# Binder variants against a cyanobacterial peptide O-prenyltransferase

The target is a LynF/TruF/PatF family peptide O-prenyltransferase from Cyanophyceae; the sequence may be one domain of it.

Target sequence: MTSSLLEVLSAGIDLRTNLADSSVKMHIRIGDYTEKLATAFILSDGAADSNYLSGFVNLIGFDFYFNGKSEIEIYAEVREDDFFKPETINQVWQHFPKSALKPLQASSLFFTGLSKANHNPVLYYNLKNRQDLTNYFKINDTAQRVHSFYQHQDILPKMWVGTAQQELEKTRIENVRLYYYKYFGME

Starting binder: MEKKIKILLRSFDGDPDVEVSVTVTITDPDPDSETLDVTLTNTVKYSNGIVRVYKAKFIVLKLKS

Computed backbone of the complex, before any changes:
């Protein structure tokens, strides 16, 4: 019981147009416990106030920016098997634009993260196939360079696509974030 | 550079409290290189005395202007 409270899940990188805005990230999966929602509220400085994420809050993230700042994020997690269940539609998807649903068809996992610094959610998609990146997202030259670099590594990290919900409605997404993770304890 | 974050997760239901510490070490030994190294260490201490340590290392692309 007590050893199931935390699972160290992953560590990764978030690369932006310049290194100063880029970050190193680490995630832990929190289990069910009585103070889960209160903990999320405190760690996000109130960003996790909405009860619509309460049944889905499952991760704490630690962000270390190269500019020296650090931040804690709280993530709601939705697994592929739950994407189109009525509960998920009513508690999660109704709070996002319809365009947020399109990449789910190519995704195995979805996160949405909130933090002290950013009360507007960031939406994260784990694409099943890296080739679907440009089928669902328009990416800029920086994101293409990052993608090309990590595609040629000896050990391919897992790729995630992150974007602000407002960017999903645009013809060209300018704030696409590509995340490259390693998982611990999952294999 | 070295950076550390620590949090405490308290429990009401007889589960032990958990302290999570995350340390990131950034090493850029060659400023002219297009990459740098990051080591991330996560230490999880339970109030019942159990300690677990996890490490990861990444090669990070520098994006130049």
């Amino acid at each position: 019981m007590t050893s199931s409270l935390l699972e160290v899940l992953s560590a990764g990188i978030d690369l932006r147009t310049n290194l100063a805005d880029s970050s190193v990230k680490m995630h832990i999966r929190i289990g069910d416990y009585t103070e889960k929602l209160a903990t999320a509220f405190i760690l996000s400085d109130g960003a996790a106030d909405s009860n619509y994420l309460s049944g889905f809050v499952n991760l704490i993230g630690f962000d270390f920016y190269f500019n020296g700042k650090s931040e804690i994020e709280i993530y709601a997690e939705v697994r592929e098997d739950d994407f189109f269940k009525p509960e998920t539609i009513n508690q999660v998807w109704q709070h996002f634009p319809k365009s947020a649903l399109k990449p789910l068809q190519a995704s195995s996992l979805f996160f949405t993260g909130l933090s002290k610094a950013n009360h507007n959610p960031v939406l994260y998609y784990n694409l099943k196939n890296r080739q679907d990146l440009t089928n669902y997202f328009k990416i800029n030259d920086t994101a293409q360079r990052v993608h090309s670099f990590y595609q040629h590594q000896d050990i391919l990290p897992k790729m995630w696509v992150g974007t602000a919900q407002q960017e999903l409605e645009k013809t060209r997404i300018e704030n696409v974030r590509l995340y490259y993770y390693k998982y611990f304890g999952m294999e | 550079m070295e950076k550390k974050i620590k949090i405490l997760l308290r429990s009401f239901d007889g589960d032990p409290d958990v302290e999570v510490s995350v340390t990131v070490t950034i090493t850029d030994p060659d400023p002219d290189s297009e990459t740098l190294d990051v080591t991330l260490t996560n230490t999880v201490k339970y109030s019942n005395g159990i300690v677990r340590v996890y490490k990861a290392k990444f090669i990070v692309l520098k994006l130049k202007s």

The structures and outcomes described here were all computed rather than measured, so real experiments might show different effects on binding.

## N48Q

The first variant carried N48Q, and its predicted affinity was about the same as that of the template, here the starting design. N48 sat in a binder loop at the edge of the interface, with only slight contact to the target's T2. Q48 kept the same kind of polar amide on a chain one carbon longer, and made no steady contact with the target. Since the original residue contributed so little, there was probably little to lose. The starting design stayed as the template.

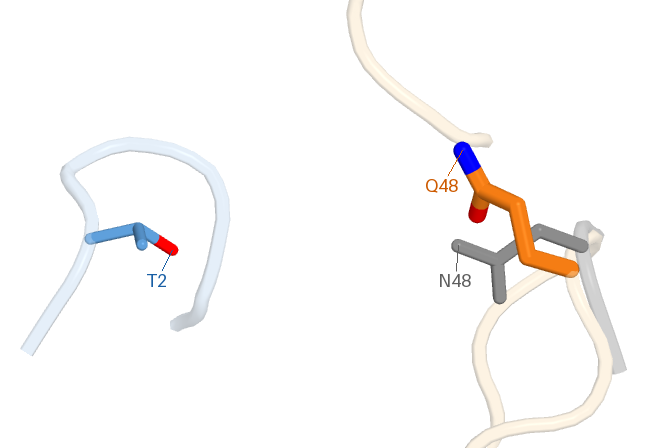
Close-up of N48Q beside target residue T2, with the old side chain in gray, the new one in orange and the target in blue. These views use one predicted model apiece and draw its polar contacts as dashes; the text goes by what most predictions agree on, which may be fewer bonds.

## L63E

L63E was expected to reduce affinity. L63 lay in the loop after the binder's last strand, where its greasy side chain packed against the target's L15, R16, T17, R145 and V146. E63 still touched L15 and T17, reached L19, and formed a side-chain hydrogen bond to the backbone of L19. It lost R16, R145 and V146, however, and three contacts elsewhere went too: V18 with L5, V38 with F66, and F58 with I13. The likely reason is that a charged group was a poor substitute for a hydrophobic one here, even with a new hydrogen bond and arginines nearby. The template was unchanged.

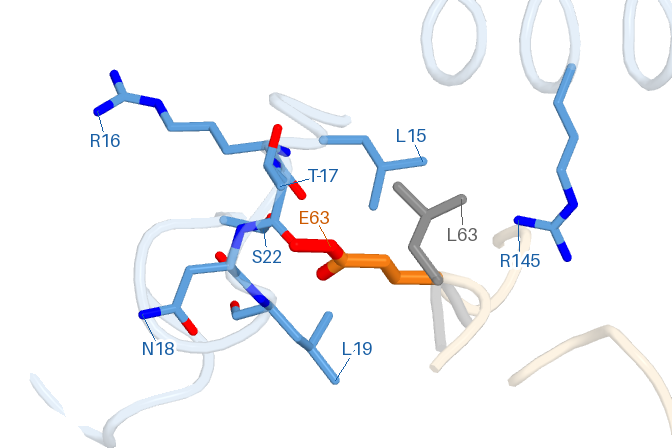
Close-up of L63E, with target residues L15, R16, T17, N18, L19, S22 and R145.

## V20A

With V20A, the variant was predicted to bind more weakly than the template. V20 was on the binder's second strand, its side chain packed against the target's I28. Alanine is smaller, and A20 kept only a marginal contact with I28. Two other binder residues also lost contacts, I7 with L43 and V38 with F66. The simplest inference is that alanine gave up hydrophobic surface that valine had been burying. The starting design remained the template.

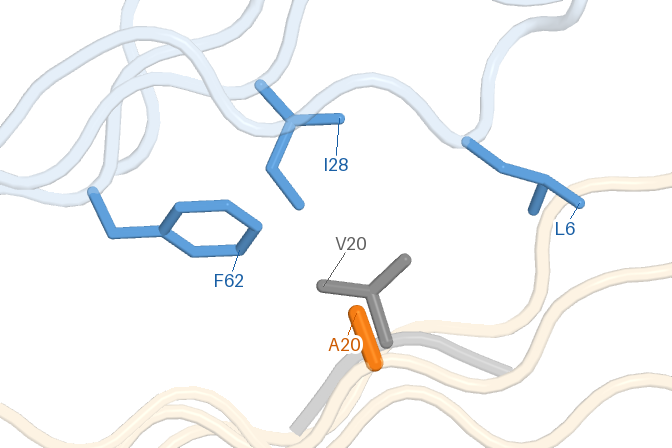
Close-up of V20A, with target residues L6, I28 and F62.

## F58W

F58W was predicted to destabilize the complex. F58, on the binder's fourth strand, packed against A11, G12, I13 and K182 of the target, and W58 touched the same four residues. The recorded losses were elsewhere: V38 no longer packed on F66, and the backbone of L61 no longer hydrogen-bonded to Y150. Tryptophan is bulkier than phenylalanine, so the extra size may have disturbed the neighboring strand contacts, although the contacts at position 58 itself do not show why. The template did not change.

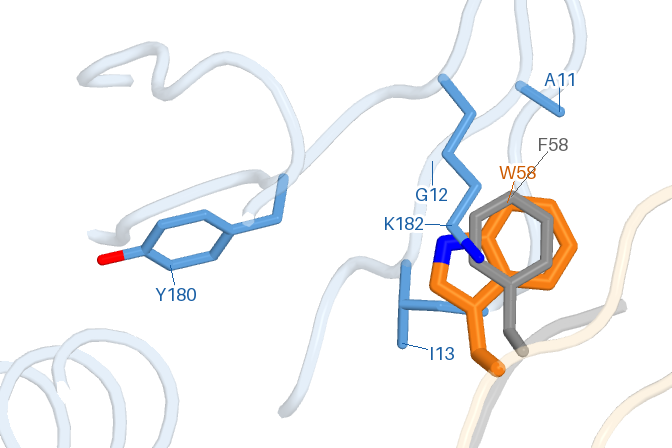
Close-up of F58W, with target residues A11, G12, I13, Y180 and K182.

## V22L

The variant with V22L was expected to be a weaker binder. V22 pointed from the second strand toward the target's M26, F62 and F64, a hydrophobic patch, and L22 packed against the same three residues. Both side chains are hydrophobic, with leucine the larger by one carbon. The contacts therefore don't explain the drop; a tight fit around valine is possible but was not visible. The starting design was kept as the template.

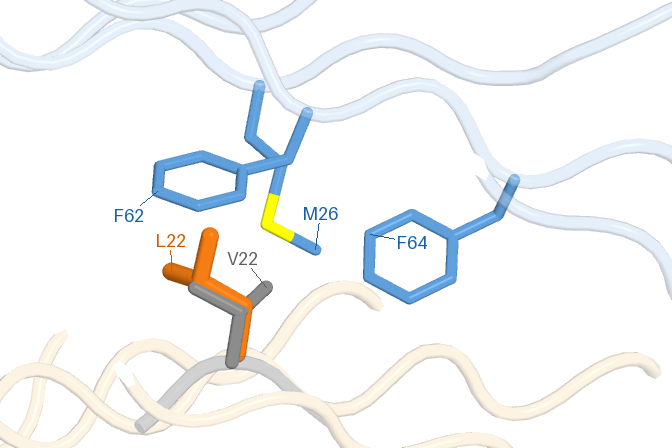
Close-up of V22L, with target residues M26, F62 and F64.

## L40W

L40W left predicted affinity about level with the template. L40, on the third strand, packed on the target's A11 and V24. The much larger W40 kept both and added K25, M26 and F64, while Y54 of the binder picked up M186. Against that, V38 lost its contact with F66. The added contacts brought no predicted benefit, perhaps because placing so large a side chain had costs that offset them. The template stayed as it was.

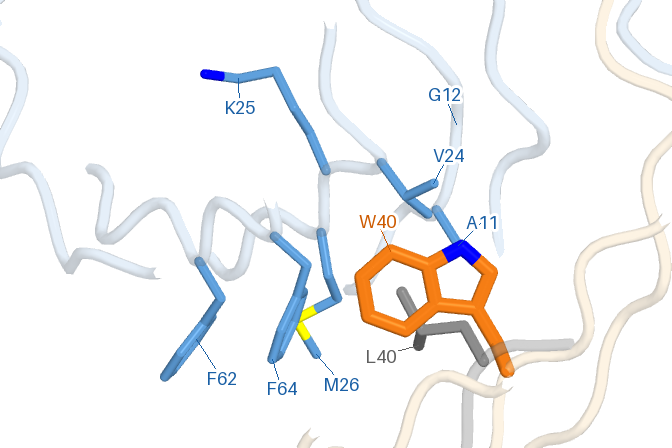
Close-up of L40W, with target residues A11, G12, V24, K25, M26, F62 and F64.

## L40F

The same position was then changed to phenylalanine. L40F was also predicted to bind about as tightly as the template. F40 held on to A11 and V24 of the target and added K25, M26, F64 and F184, and the binder's F58 gained contact with Y181. As with tryptophan, a larger aromatic side chain touched more of the target without a predicted gain. This suggests that the patch tolerated aromatic bulk but did not reward it. The starting design was still the template.

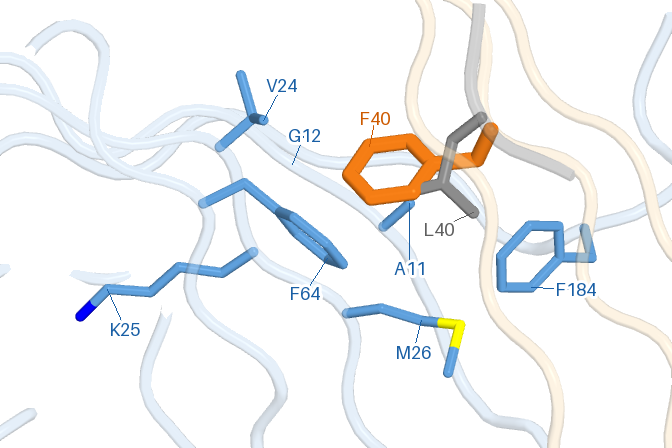
Close-up of L40F, with target residues A11, G12, V24, K25, M26, F64 and F184.

## V24L

V24L was expected to enhance affinity. Both chains have a V24; the mutation was in the binder's, on its second strand, where it packed against the target's F64. The longer L24 kept F64 and also reached the target's own V24. Elsewhere, the binder's L40 gained F64, and L63 formed a backbone-to-backbone hydrogen bond with L19, while V38 lost F66. A plausible reason is that leucine's extra carbon filled more of the hydrophobic space between F64 and V24 of the target. The variant with V24L became the new template.

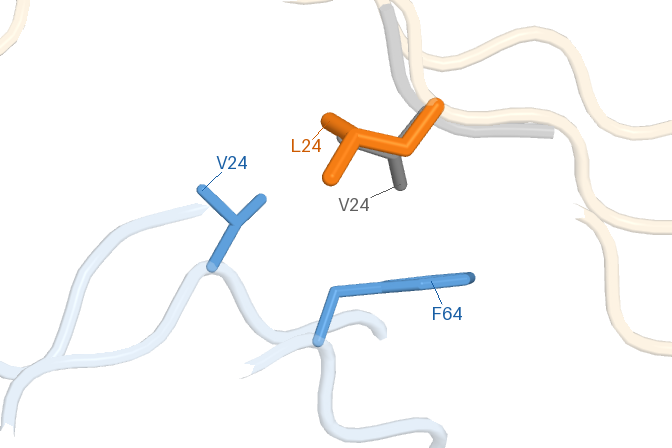
Close-up of binder mutation V24L, with target residues V24 and F64.

## L9F

Made on the V24L template, L9F was predicted to bind more weakly. L9, on the binder's first strand, packed against the target's I60. F9 kept I60 and added L6, K36 and T39. There were gains elsewhere too: I7 with I72, V38 with F66, and Y46 with L5. The losses were I7 with I60, V18 with L5, and L40 with A11. More contacts at position 9 thus went with a poorer prediction, possibly because the bulkier ring displaced neighboring hydrophobic packing. V24L remained the template.

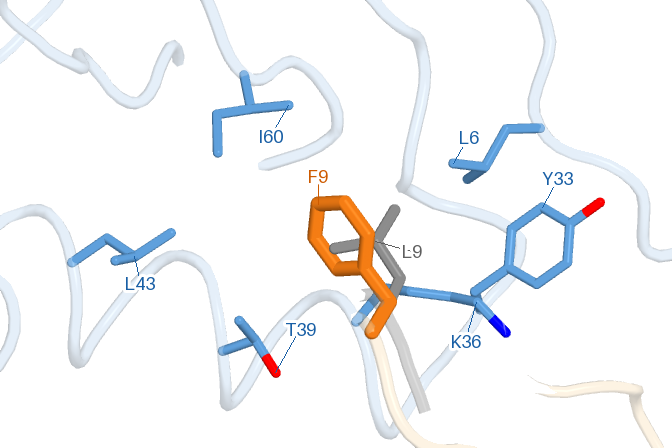
Close-up of L9F in the V24L background, with target residues L6, Y33, K36, T39, L43 and I60.

## L40Y

L40Y was predicted to destabilize the complex relative to the V24L template. In this template L40 packed on the target's A11, V24, F64 and F184; Y40 kept A11 and V24, gained M26, and lost both phenylalanines. The binder's L63 gained R16 and T17, but I5 lost S70 and I72, and I7 lost I60. Tyrosine carries a polar hydroxyl that phenylalanine lacks, which may have suited this hydrophobic patch less well. The comparison with L40F is only indirect, because that variant was built on the starting design. The template was again unchanged.

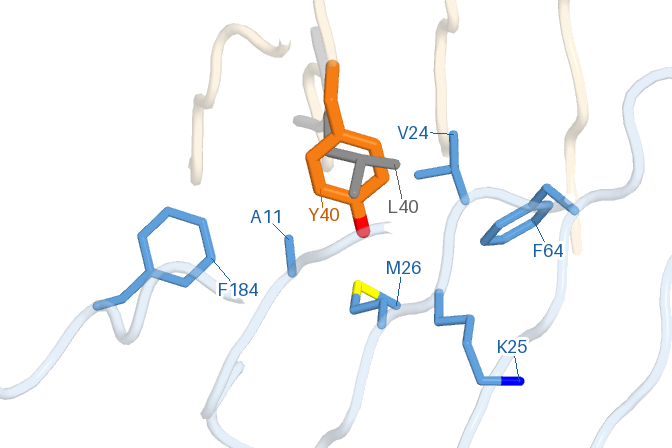
Close-up of L40Y, with target residues A11, V24, K25, M26, F64 and F184.

## I59T

Predicted affinity increased with I59T. I59, on the fourth strand, had packed its side chain on the target's F149 and I155, while its backbone hydrogen-bonded to Y150. T59 kept the backbone hydrogen bond but lost both side-chain contacts. V18 also lost L5, and the backbone hydrogen bond from K57 to K182 disappeared. The contacts don't explain the improvement, as they mostly point the other way. It can be said only that the more polar threonine was favored here, with the Y150 hydrogen bond intact. V24L/I59T became the template.

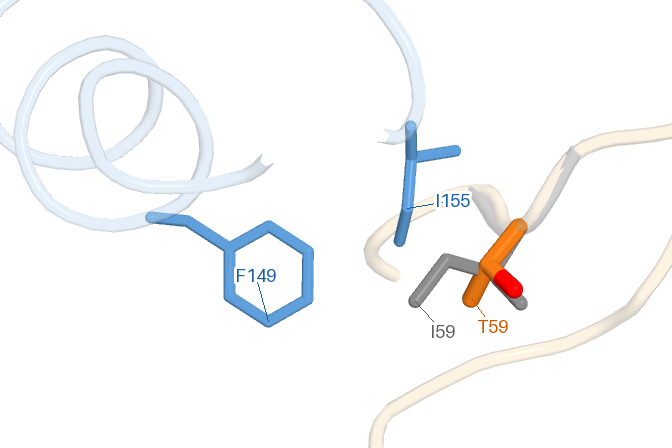
Close-up of I59T, with target residues F149 and I155.

## L9F on V24L/I59T

L9F was tried again, now on V24L/I59T, and was expected to reduce affinity by a large margin. In this template L9 made only marginal contacts with the target's L6, I28, I30, Y33, T39 and I60. F9 packed more firmly on L6 and I60, and V38 gained F66, but I7 lost I60, and F58 lost V24 and L156. As before, phenylalanine's size may have cost more in the surrounding packing than it gained locally. V24L/I59T stayed as the template.

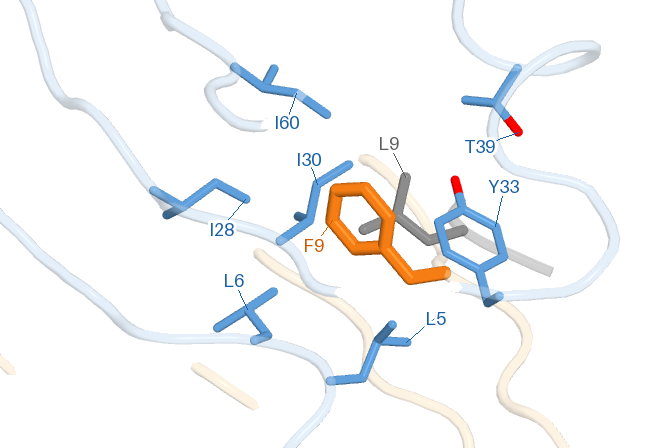
Close-up of L9F in the V24L/I59T background, with target residues L5, L6, I28, I30, Y33, T39 and I60.

## K55E

K55E was expected to give a weaker binder. K55 was on the fourth strand, at the margin of the interface, with slight contact to the target's F184, and E55 was placed much the same. The mutation reversed the charge, but no charged partner on the target was seen at either residue. Changes elsewhere were mixed: S11 and V18 gained L5 and D15 gained a hydrogen bond to S4, whereas F12 lost its backbone hydrogen bond to E35 and V20 lost F62. The contacts leave the cause open. The template was kept.

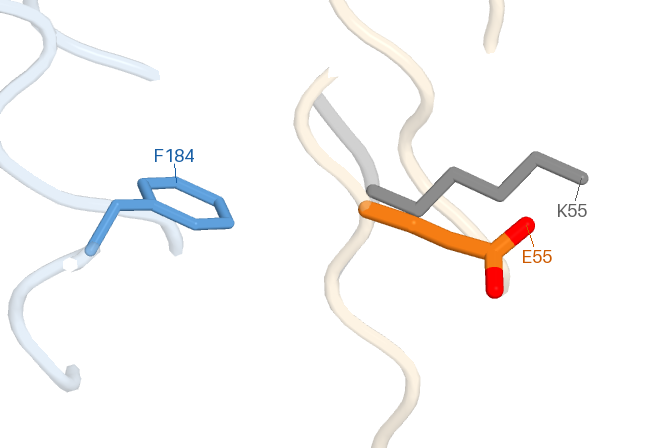
Close-up of K55E, with target residue F184.

## F58V

F58V was predicted to bind more weakly than the template. F58 now packed on the target's A11, G12, I13, V24 and L156, and the smaller V58 held only L156. K3 gained G68 and T59 gained I155, while F12 lost its backbone hydrogen bond to E35. Valine was probably too small to cover the surface that the phenylalanine ring had filled. V24L/I59T remained the template.

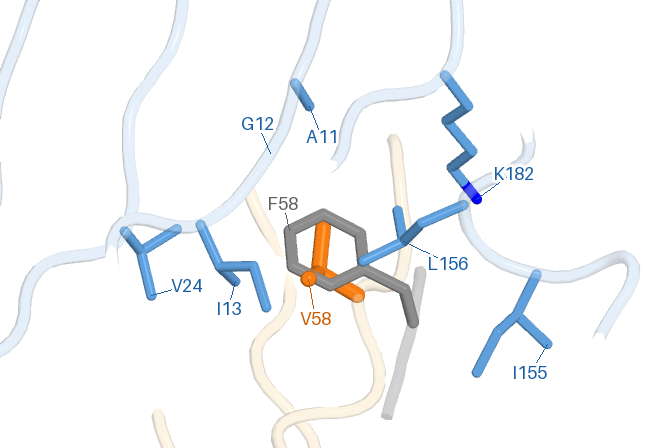
Close-up of F58V, with target residues A11, G12, I13, V24, I155, L156 and K182.

## Y46F

For Y46F, predicted affinity decreased sharply. Y46, on the third strand, packed on the target's T2; F46 left T2 for S3 and L6. L40 gained F184, and K55 and K57 gained backbone hydrogen bonds to G185 and K182, but I7 lost L43, and F58 lost V24 and L156. The mutation removed only a hydroxyl group, so that polar group seems to have mattered, though no hydrogen bond from it to the target was seen. The template did not change.

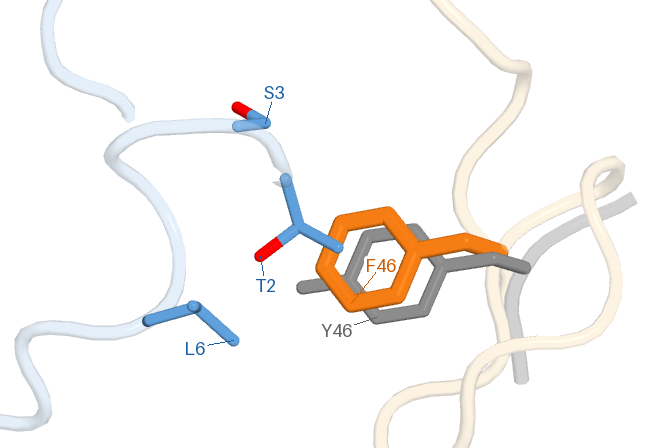
Close-up of Y46F, with target residues T2, S3 and L6.

## The final design

The best design overall was V24L/I59T, predicted to bind far more tightly than the starting design.

Final binder: MEKKIKILLRSFDGDPDVEVSVTLTITDPDPDSETLDVTLTNTVKYSNGIVRVYKAKFTVLKLKS

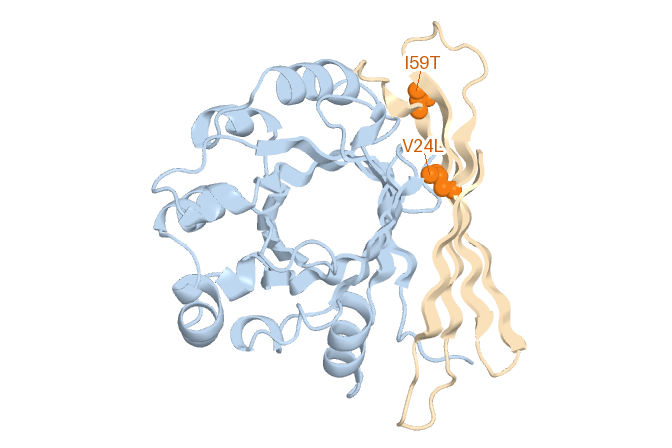
The whole final complex, with the target in pale blue, the binder in pale orange, and the side chains that differ from the start, L24 and T59, as orange spheres.

## What this target wants from a binder

The predictions favor a hydrophobic binder sheet against the target's own strands. In the final model, I5, I7, V20, V22 and L24 cover a patch that includes F62 and F64. Size matters residue by residue: leucine was favored over valine at 24, but valine over leucine at 22 and over alanine at 20. At position 9, leucine was preferred to phenylalanine on both templates tried.

F58 fills the surface around A11, G12 and I13, and both a larger tryptophan and a smaller valine were predicted to be worse. Position 40 accepted leucine, phenylalanine or tryptophan about equally in the starting design, whereas tyrosine, tested only with V24L present, was disfavored. At position 63, near L15 and T17, a hydrophobic leucine was preferred to glutamate.

Polar groups have their place at the margins. The predictions favor tyrosine at 46, lysine at 55 and threonine at 59, though the contacts do not settle why. Position 48 matters little, at least between asparagine and glutamine. F12 and D13, which hydrogen-bond to E35 and T34 in the final model, were never varied, so their importance is untested.

The main things to avoid are charge in the hydrophobic contacts near L15, shrinking side chains that cover the target's surface, and adding bulk merely to collect contacts. Several variants touched more of the target with no predicted gain.